Nanobody replacements against a sturgeon and paddlefish S100-G-like protein

Target, protein S100-G-like from Acipenseroidei (possibly one domain of it): MSGLQPLEKNLLEIIALFNRYAKKEGHTKTLSKREASELISKELPNFMGKCDPKNVPDLDGDGEMTFEEFTVMILTVANAFNEMINSY

Starting nanobody (VHH): DVQLVESGGGVVQPGGSLRLSCVASGYTLGGQETGWYRQAPGKEREKVAHILSPSNRLYADSAKGRFTISRDESKNTVYLQMNSLRPEDTAAYYCRAVDYLGMRDYWGQGTLVTVSS

Computed backbone of the complex, before any changes:
């Protein structure tokens, strides 16, 4: 039935989520700032609220977020909440 | 202009109740790290409660069972319902929100709660 552990399933869901919001423009699979803003607002509303596109990280200055940048953002949020939970 | 404005403080006798409100203006308050802190005279500011989601709320030991944090995103408001108040709950109560993407930390100006006979 299933050979995947819960963490492995969670990682595949993160990958699938990113790809669902990314639009293919030329040869890249990245999120525009608008797509990233939409993803955050729809999928992380309790943690992030409404996301302003100007606050989306843009390390290369091209207005796109790679999967690598997306994972850094997700883990940064997770770490912040872990610290808050542990402070109680 | 971003502002967090607390209200609902006042003077109440021991055993009484108060409901604090924190309304954001000039910016949409998200679900980031949102919570209530308090500071009694001569003491350091301490955590009281935080809300992660409607089903995930955190309380300091001193608040458990007596205080309830909630959030109404449609009204851009966070609440703290305080029941069974005690003199040691006397403090200025502050609303805080943290926007991790924009690296911004927002505090309200505070609302005073005095519990005394």
């Amino acid at each position: 039935m299933s050979g995947l552990q819960p963490l492995e399933k969670n990682l595949l869901e993160i990958i699938a989520l990113f790809n669902r919001y990314a639009k293919k423009e030329g040869h890249t699979k990245t999120l525009s700032k608008r797509e990233a803003s939409e993803l955050i607002s729809k999928e992380l509303p309790n943690f992030m609220g409404k996301c302003d596109p100007k606050n989306v990280p843009d390390l290369d200055g091209d207005g796109e977020m790679t999967f690598e940048e997306f994972t850094v953002m997700i883990l940064t949020v997770a770490n912040a909440f872990n610290e808050m939970i542990n402070s109680y | 202009d971003v502002q967090l404005v607390e209200s609902g403080g006042g003077v109440v006798q021991p055993g009484g109740s108060l409901r604090l409100s924190c309304v954001a203006s000039g910016y949409t308050l998200g679900g980031q790290e949102t919570g209530w802190y308090r500071q009694a005279p001569g003491k350091e500011r301490e955590k009281v409660a935080h809300i992660l989601s409607p089903s995930n709320r955190l309380y300091a030991d001193s608040a458990k069972g007596r205080f309830t944090i909630s959030r109404d995103e449609s009204k851009n408001t966070v609440y703290l319902q305080m029941n069974s108040l005690r003199p040691e709950d006397t403090a200025a109560y502050y609303c805080r929100a943290v926007d991790y993407l924009g690296m911004r930390d927002y505090w309200g100006q505070g609302t005073l709660v005095t519990v005394s006979s």

The site considered here comprised target residues P45 to K50, N55, and the C-terminal stretch of M73, T76, V77, A80, F81, M84, I85, S87 and Y88. It was mostly helical, with G49, K50 and Y88 in loops. Numbering is sequential along each chain and follows no antibody scheme.

All structures and effects on binding were computed, and none was measured. Each mutant was built on and compared with the reference, the best design up to that point. The first reference was the starting nanobody, which the model could not place reliably on the target.

For L52→Q, in CDR2, the prediction was weaker binding than the reference. A branched hydrocarbon became a polar amide, but neither version had a dependable pose, so no contact could explain the difference. The replacement was dropped.

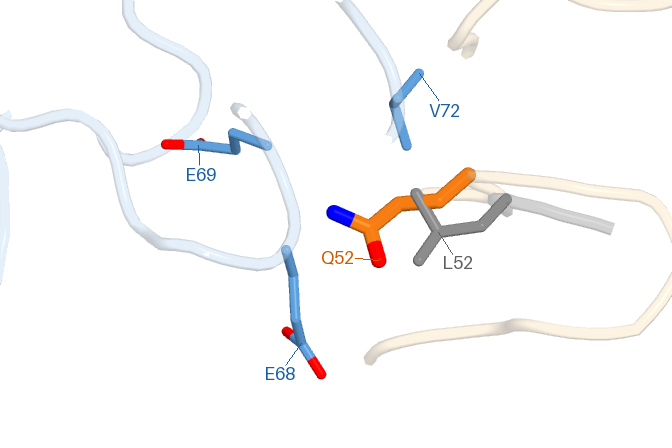
L52→Q near target E68, E69 and V72, with the old binder laid onto the new pose; in the close-ups, old side chains are gray, new ones orange and target residues blue. Dashes in these pictures mark polar contacts in a single prediction; a bond that most other predictions lack is treated as absent in the text.

According to the structural model, G30→N decreased binding. Asparagine added a polar side chain to CDR1 and would have limited the backbone freedom of glycine. The pose remained uncertain, leaving the cause unknown, and G30 stayed.

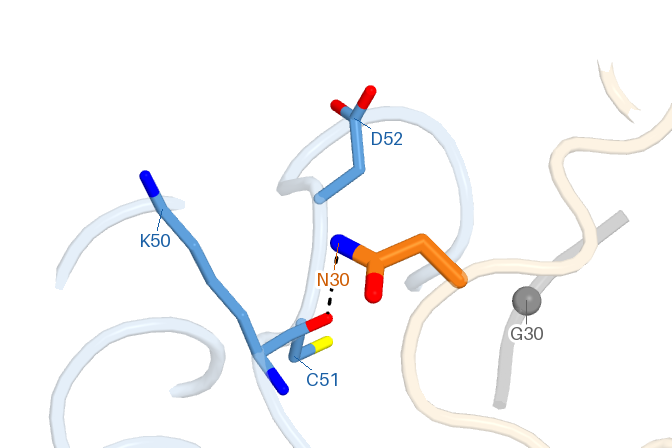
G30→N near target K50, C51 and D52, with the old binder laid onto the new pose.

On the next prediction, G31→Y + E33→I + Y59→M made binding weaker. The mutant added a ring and removed a charge in CDR1, and exchanged a ring for a flexible chain in CDR2. With no reliable placement before or after, the loss could not be assigned to any of the three, and the set was discarded.

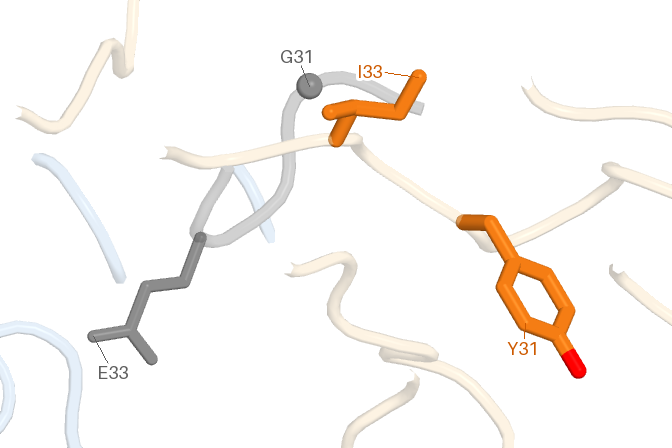
G31→Y + E33→I, with the old binder laid onto the new pose and no target residue close enough to draw.

With L52→Y, predicted binding got worse. A large aromatic side chain at this CDR2 position, like the earlier amide, left the nanobody without a settled pose. The starting sequence remained the reference.

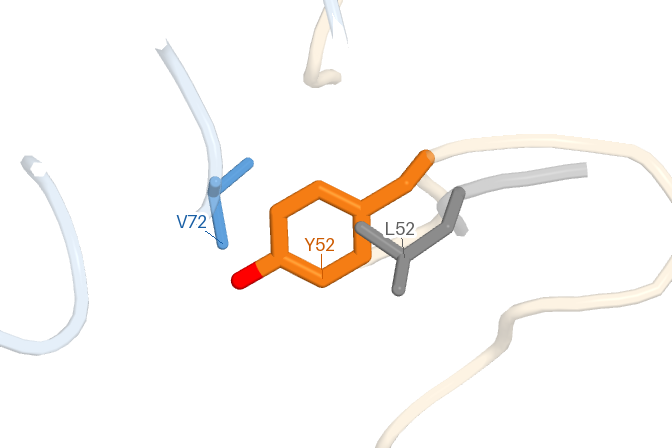
L52→Y near target V72, with the old binder laid onto the new pose.

For Y27→H + L52→Q + D99→N, computed binding weakened relative to the reference. The mutant paired the CDR2 glutamine with a smaller ring in CDR1 and the removal of a negative charge in CDR3. There were again no trustworthy contacts to interpret, and it was set aside.

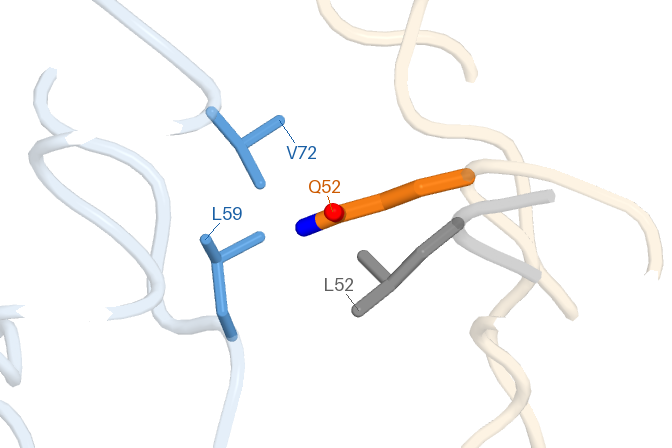
L52→Q near target L59 and V72, with the old binder laid onto the new pose.

The structural model indicated that Y100→I increased binding. The nanobody now took up a credible pose, with I100 in CDR3 resting against target A80 and F81. A compact, nonpolar side chain probably fitted this hydrophobic helix surface more easily than the longer, hydroxyl-bearing tyrosine. As the only replacement, it could be credited with the gain, and this mutant became the reference.

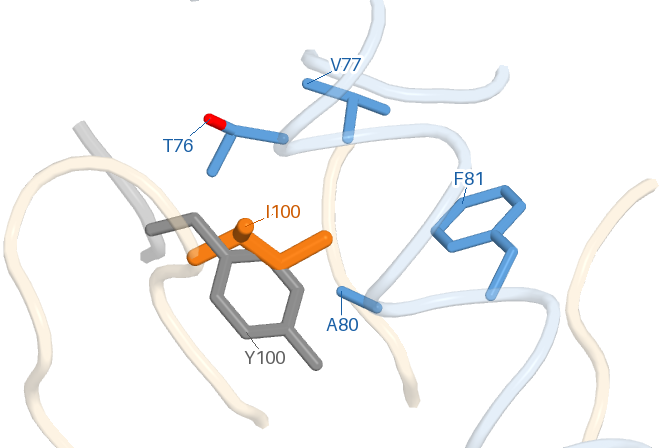
Y100→I with target T76, V77, A80 and F81.

Y59→I was predicted to make binding much weaker. In the reference, Y59 of CDR2 only grazed target Y88, yet the isoleucine mutant could no longer be placed reliably. So light a contact did not explain so large a loss, although the tyrosine may have supported the nanobody's own structure. Y59 was retained.

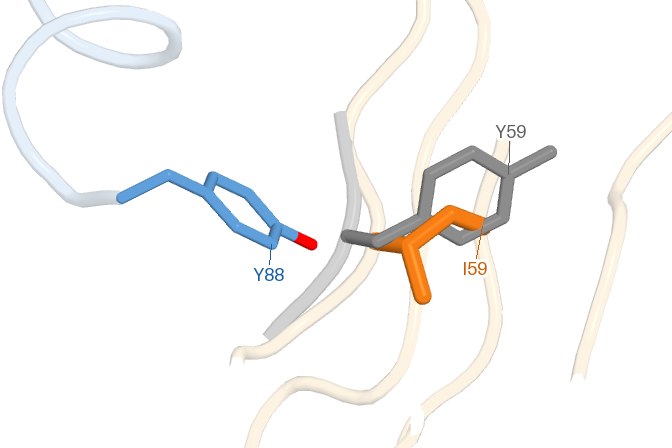
Y59→I near target Y88, with the mutant laid onto the earlier design's pose.

When it came to S55→I + N56→L + G102→K, modelled binding got better. None of the original residues had held a steady contact with the target. Afterwards, L56 in CDR2 brushed target F81 and I85, and K102 in CDR3 just reached target N55, while I55 still had no lasting contact. The binder's I100 also extended its packing to target T76. Leucine plausibly suited the nonpolar helix surface better than asparagine, but the individual contributions were not separated. All three entered the reference.

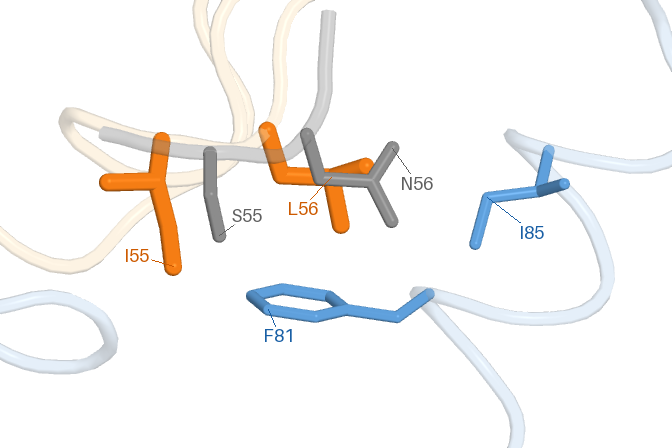
N56→L + S55→I with target F81 and I85.

For S53→G, the prediction was weakened binding. The CDR2 serine had lain against target N46 and F47, whereas glycine only skimmed target F47 and F81. New packing appeared between binder P54 and target F47, binder I55 and target N46, and binder M103 and target T76. However, binder Q32 lost its backbone-to-backbone hydrogen bond with target F47, and binder E33 lost contact with target F81. In this sequence the rearrangement apparently cost more than it returned, and the reference was unchanged.

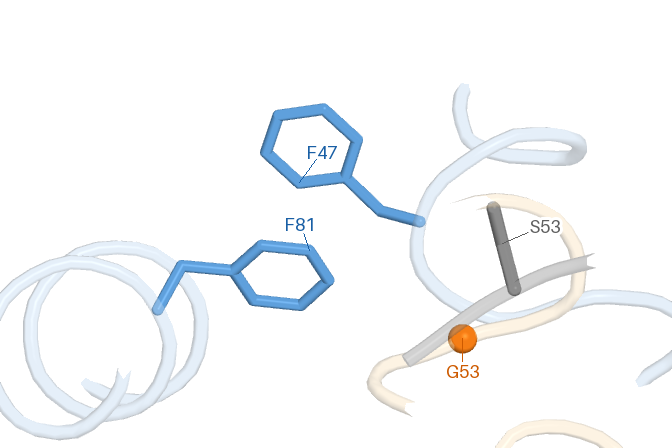
S53→G with target F47 and F81, with the old binder laid onto the new pose.

According to the model, G30→S + E33→V + L58→K decreased binding sharply. In the reference CDR1, G30 had lightly touched target M48 and G49, and E33 had lain against target A80, F81 and M84. In CDR2, L58 had been seated on target M84, I85 and Y88. The mutant had no dependable pose and was discarded. Putting a charged lysine into the hydrophobic contact made by L58 was a plausible cause, though it was not tested alone.

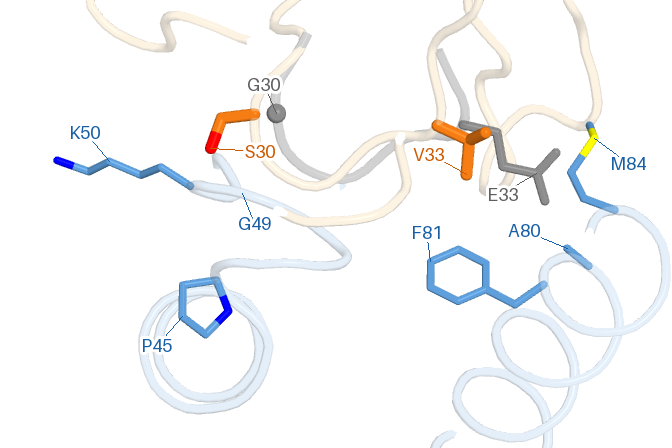
E33→V + G30→S near target P45, G49, K50, A80, F81 and M84, with the mutant laid onto the earlier design's pose.

On prediction, G31→M + L52→Y made binding far weaker. G31 in CDR1 had run close along target N46 to G49, and L52 in CDR2 had nestled against target F81, M84 and I85. Both replacements added bulk where the chains already met, and the model could no longer settle on a pose. Crowding at either position could have been responsible, and neither was kept.

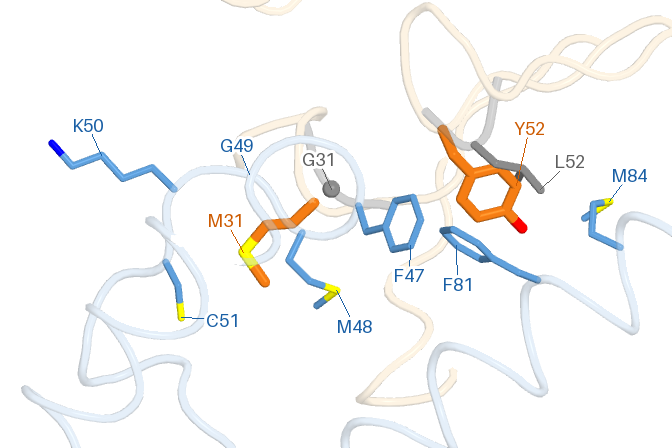
L52→Y + G31→M near target F47, M48, G49, K50, C51, F81 and M84, with the mutant laid onto the earlier design's pose.

With R104→K, predicted binding stayed about where it was. This CDR3 replacement preserved the positive charge, and neither side chain engaged the target steadily, which was consistent with the lack of effect. The reference kept R104.

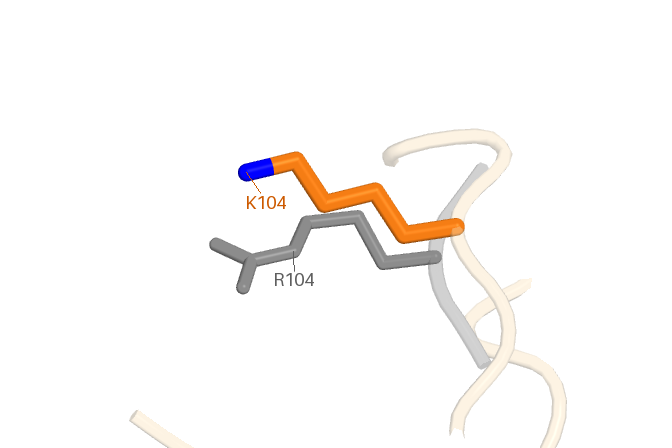
R104→K, with no target residue close enough to draw.

For S53→M + L58→V + I100→E, computed binding fell far below the reference. All three positions had been in the interface: S53 against target N46 and F47, L58 against target M84, I85 and Y88, and I100 against target T76, A80 and F81. The mutant lost its reliable pose and was dropped. Burying a glutamate on the nonpolar helix face would be costly, but the longer methionine or the shorter valine could also have contributed.

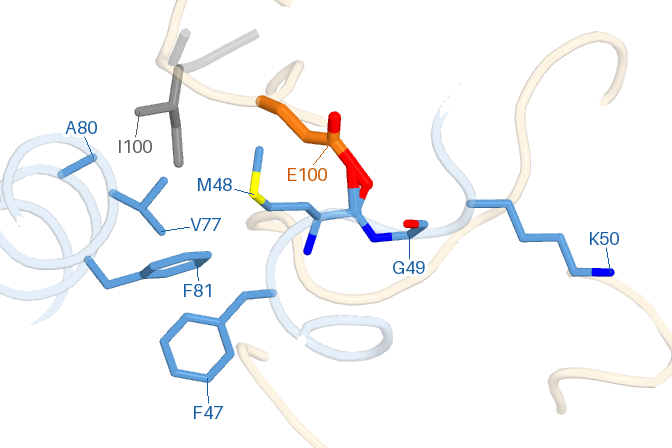
I100→E with target F47, M48, G49, K50, V77, A80 and F81.

In the structural model, L29→F + E33→I + P54→N increased binding. Position 29 in CDR1 had no steady target contact with either side chain. I33 met the same target residues as E33 had, A80, F81 and M84, but offered them a hydrocarbon in place of an acid. In CDR2, N54 kept the proline's contact with target N46 and added a backbone-to-backbone hydrogen bond to it, possibly helped by the backbone NH that proline lacks.

Nearby, binder S53 traded its packing against target N46 for a hydrogen bond to that residue's backbone, and binder I55 settled against target N46 and F47. Binder Q32 lost its backbone hydrogen bond to target F47. The three replacements were carried forward together, with no separate credit. E33→I had also been part of a poorer mutant of the starting sequence, so it did not guarantee a gain.

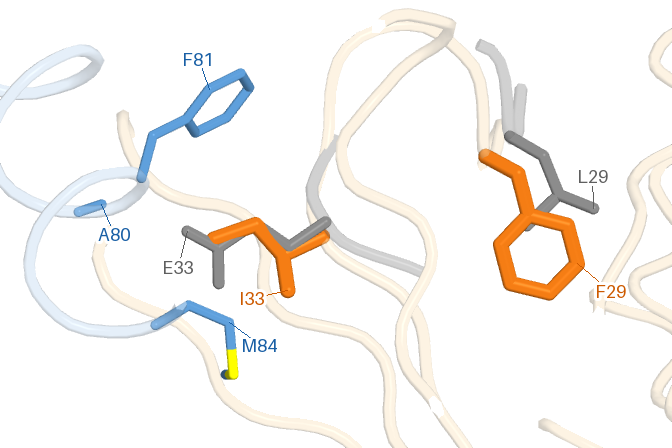
E33→I + L29→F with target A80, F81 and M84.

G30→W + S53→G was predicted to make binding stronger. G30 had grazed target M48 and G49, while W30 made no steady target contact. S53 had hydrogen-bonded to the backbone of target N46 and F47 and leaned on target F47 and F81, and glycine kept only light contact with these residues. The gain in contacts came at binder Q32, which now lay against target V77 and F81, suggesting that the loops had shifted.

This mutant became the reference. Because S53→G alone had lowered predicted binding earlier, either W30 compensated for it or the intervening replacements, including the neighbouring N54, had changed its effect.

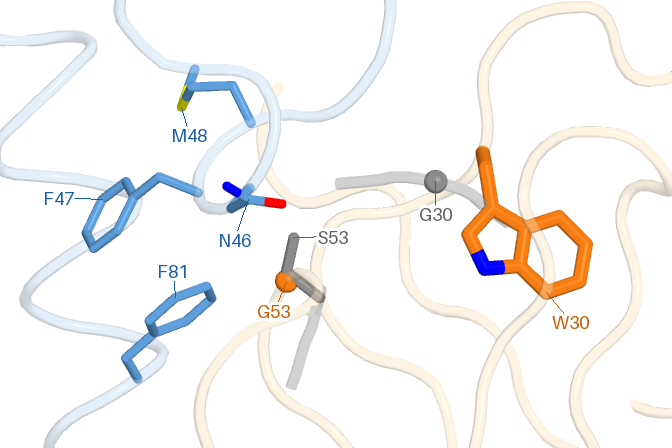
S53→G + G30→W with target N46, F47, M48 and F81.

As for L52→F, modelled binding got much worse. Phenylalanine touched the same target residues as leucine, F81, M84 and I85. However, binder Q32 came away from target V77 and F81, and the backbone hydrogen bond between framework A49 and target Y88 disappeared. The rigid ring probably displaced the surrounding interface, which suggested that shape mattered here as well as hydrophobicity. L52 was retained.

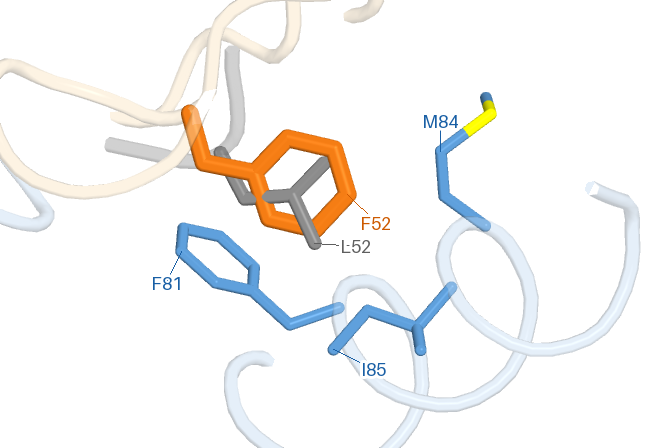
L52→F with target F81, M84 and I85.

The best design overall was the G30→W + S53→G mutant, which also carried L29→F + E33→I + P54→N + S55→I + N56→L + Y100→I + G102→K. Its predicted binding was far better than that of the start, although confidence in its interface was only moderate.

Final nanobody: DVQLVESGGGVVQPGGSLRLSCVASGYTFWGQITGWYRQAPGKEREKVAHILGNILRLYADSAKGRFTISRDESKNTVYLQMNSLRPEDTAAYYCRAVDILKMRDYWGQGTLVTVSS

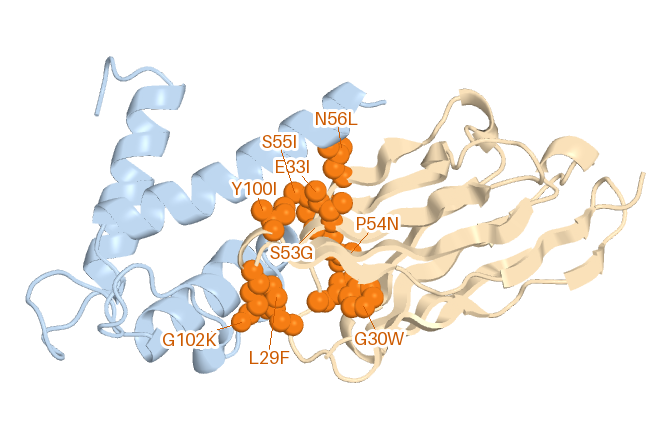
The whole final complex, with the target pale blue, the binder pale orange and side chains that differ from the start shown as orange spheres.

Taken together, the predictions favored aliphatic side chains over the target's hydrophobic C-terminal helix. Binder I100 covered target T76, V77, A80 and F81, and binder I33 covered A80, F81 and M84. The binder's L52, L56 and L58 continued that surface across target F81, M84, I85 and Y88. Binder Q32 and L101 lay against target M48 and V77, also reaching target F81 and M73 respectively. The clearest evidence was for isoleucine over tyrosine at binder position 100, leucine at 52 and tyrosine at 59, each supported by single replacements.

Around this core, the favored design made polar contacts at the edges. Binder N54 hydrogen-bonded through its backbone to target N46, with binder I55 lying against target N46 and F47. Binder K102 hydrogen-bonded to target N55, and binder F29 rested against target K50 in the final model. At the other end, binder A49 and H50 hydrogen-bonded to target Y88, and framework K47 lay against target S87 and Y88.

The predictions disfavored aromatic rings or glutamine at binder position 52 and isoleucine at 59. Charges at 58 or 100 and bulk at 31 also looked best avoided, although they were tried only in combinations. Glycine at 53 depended on the surrounding sequence, and position 104 accepted arginine and lysine about equally.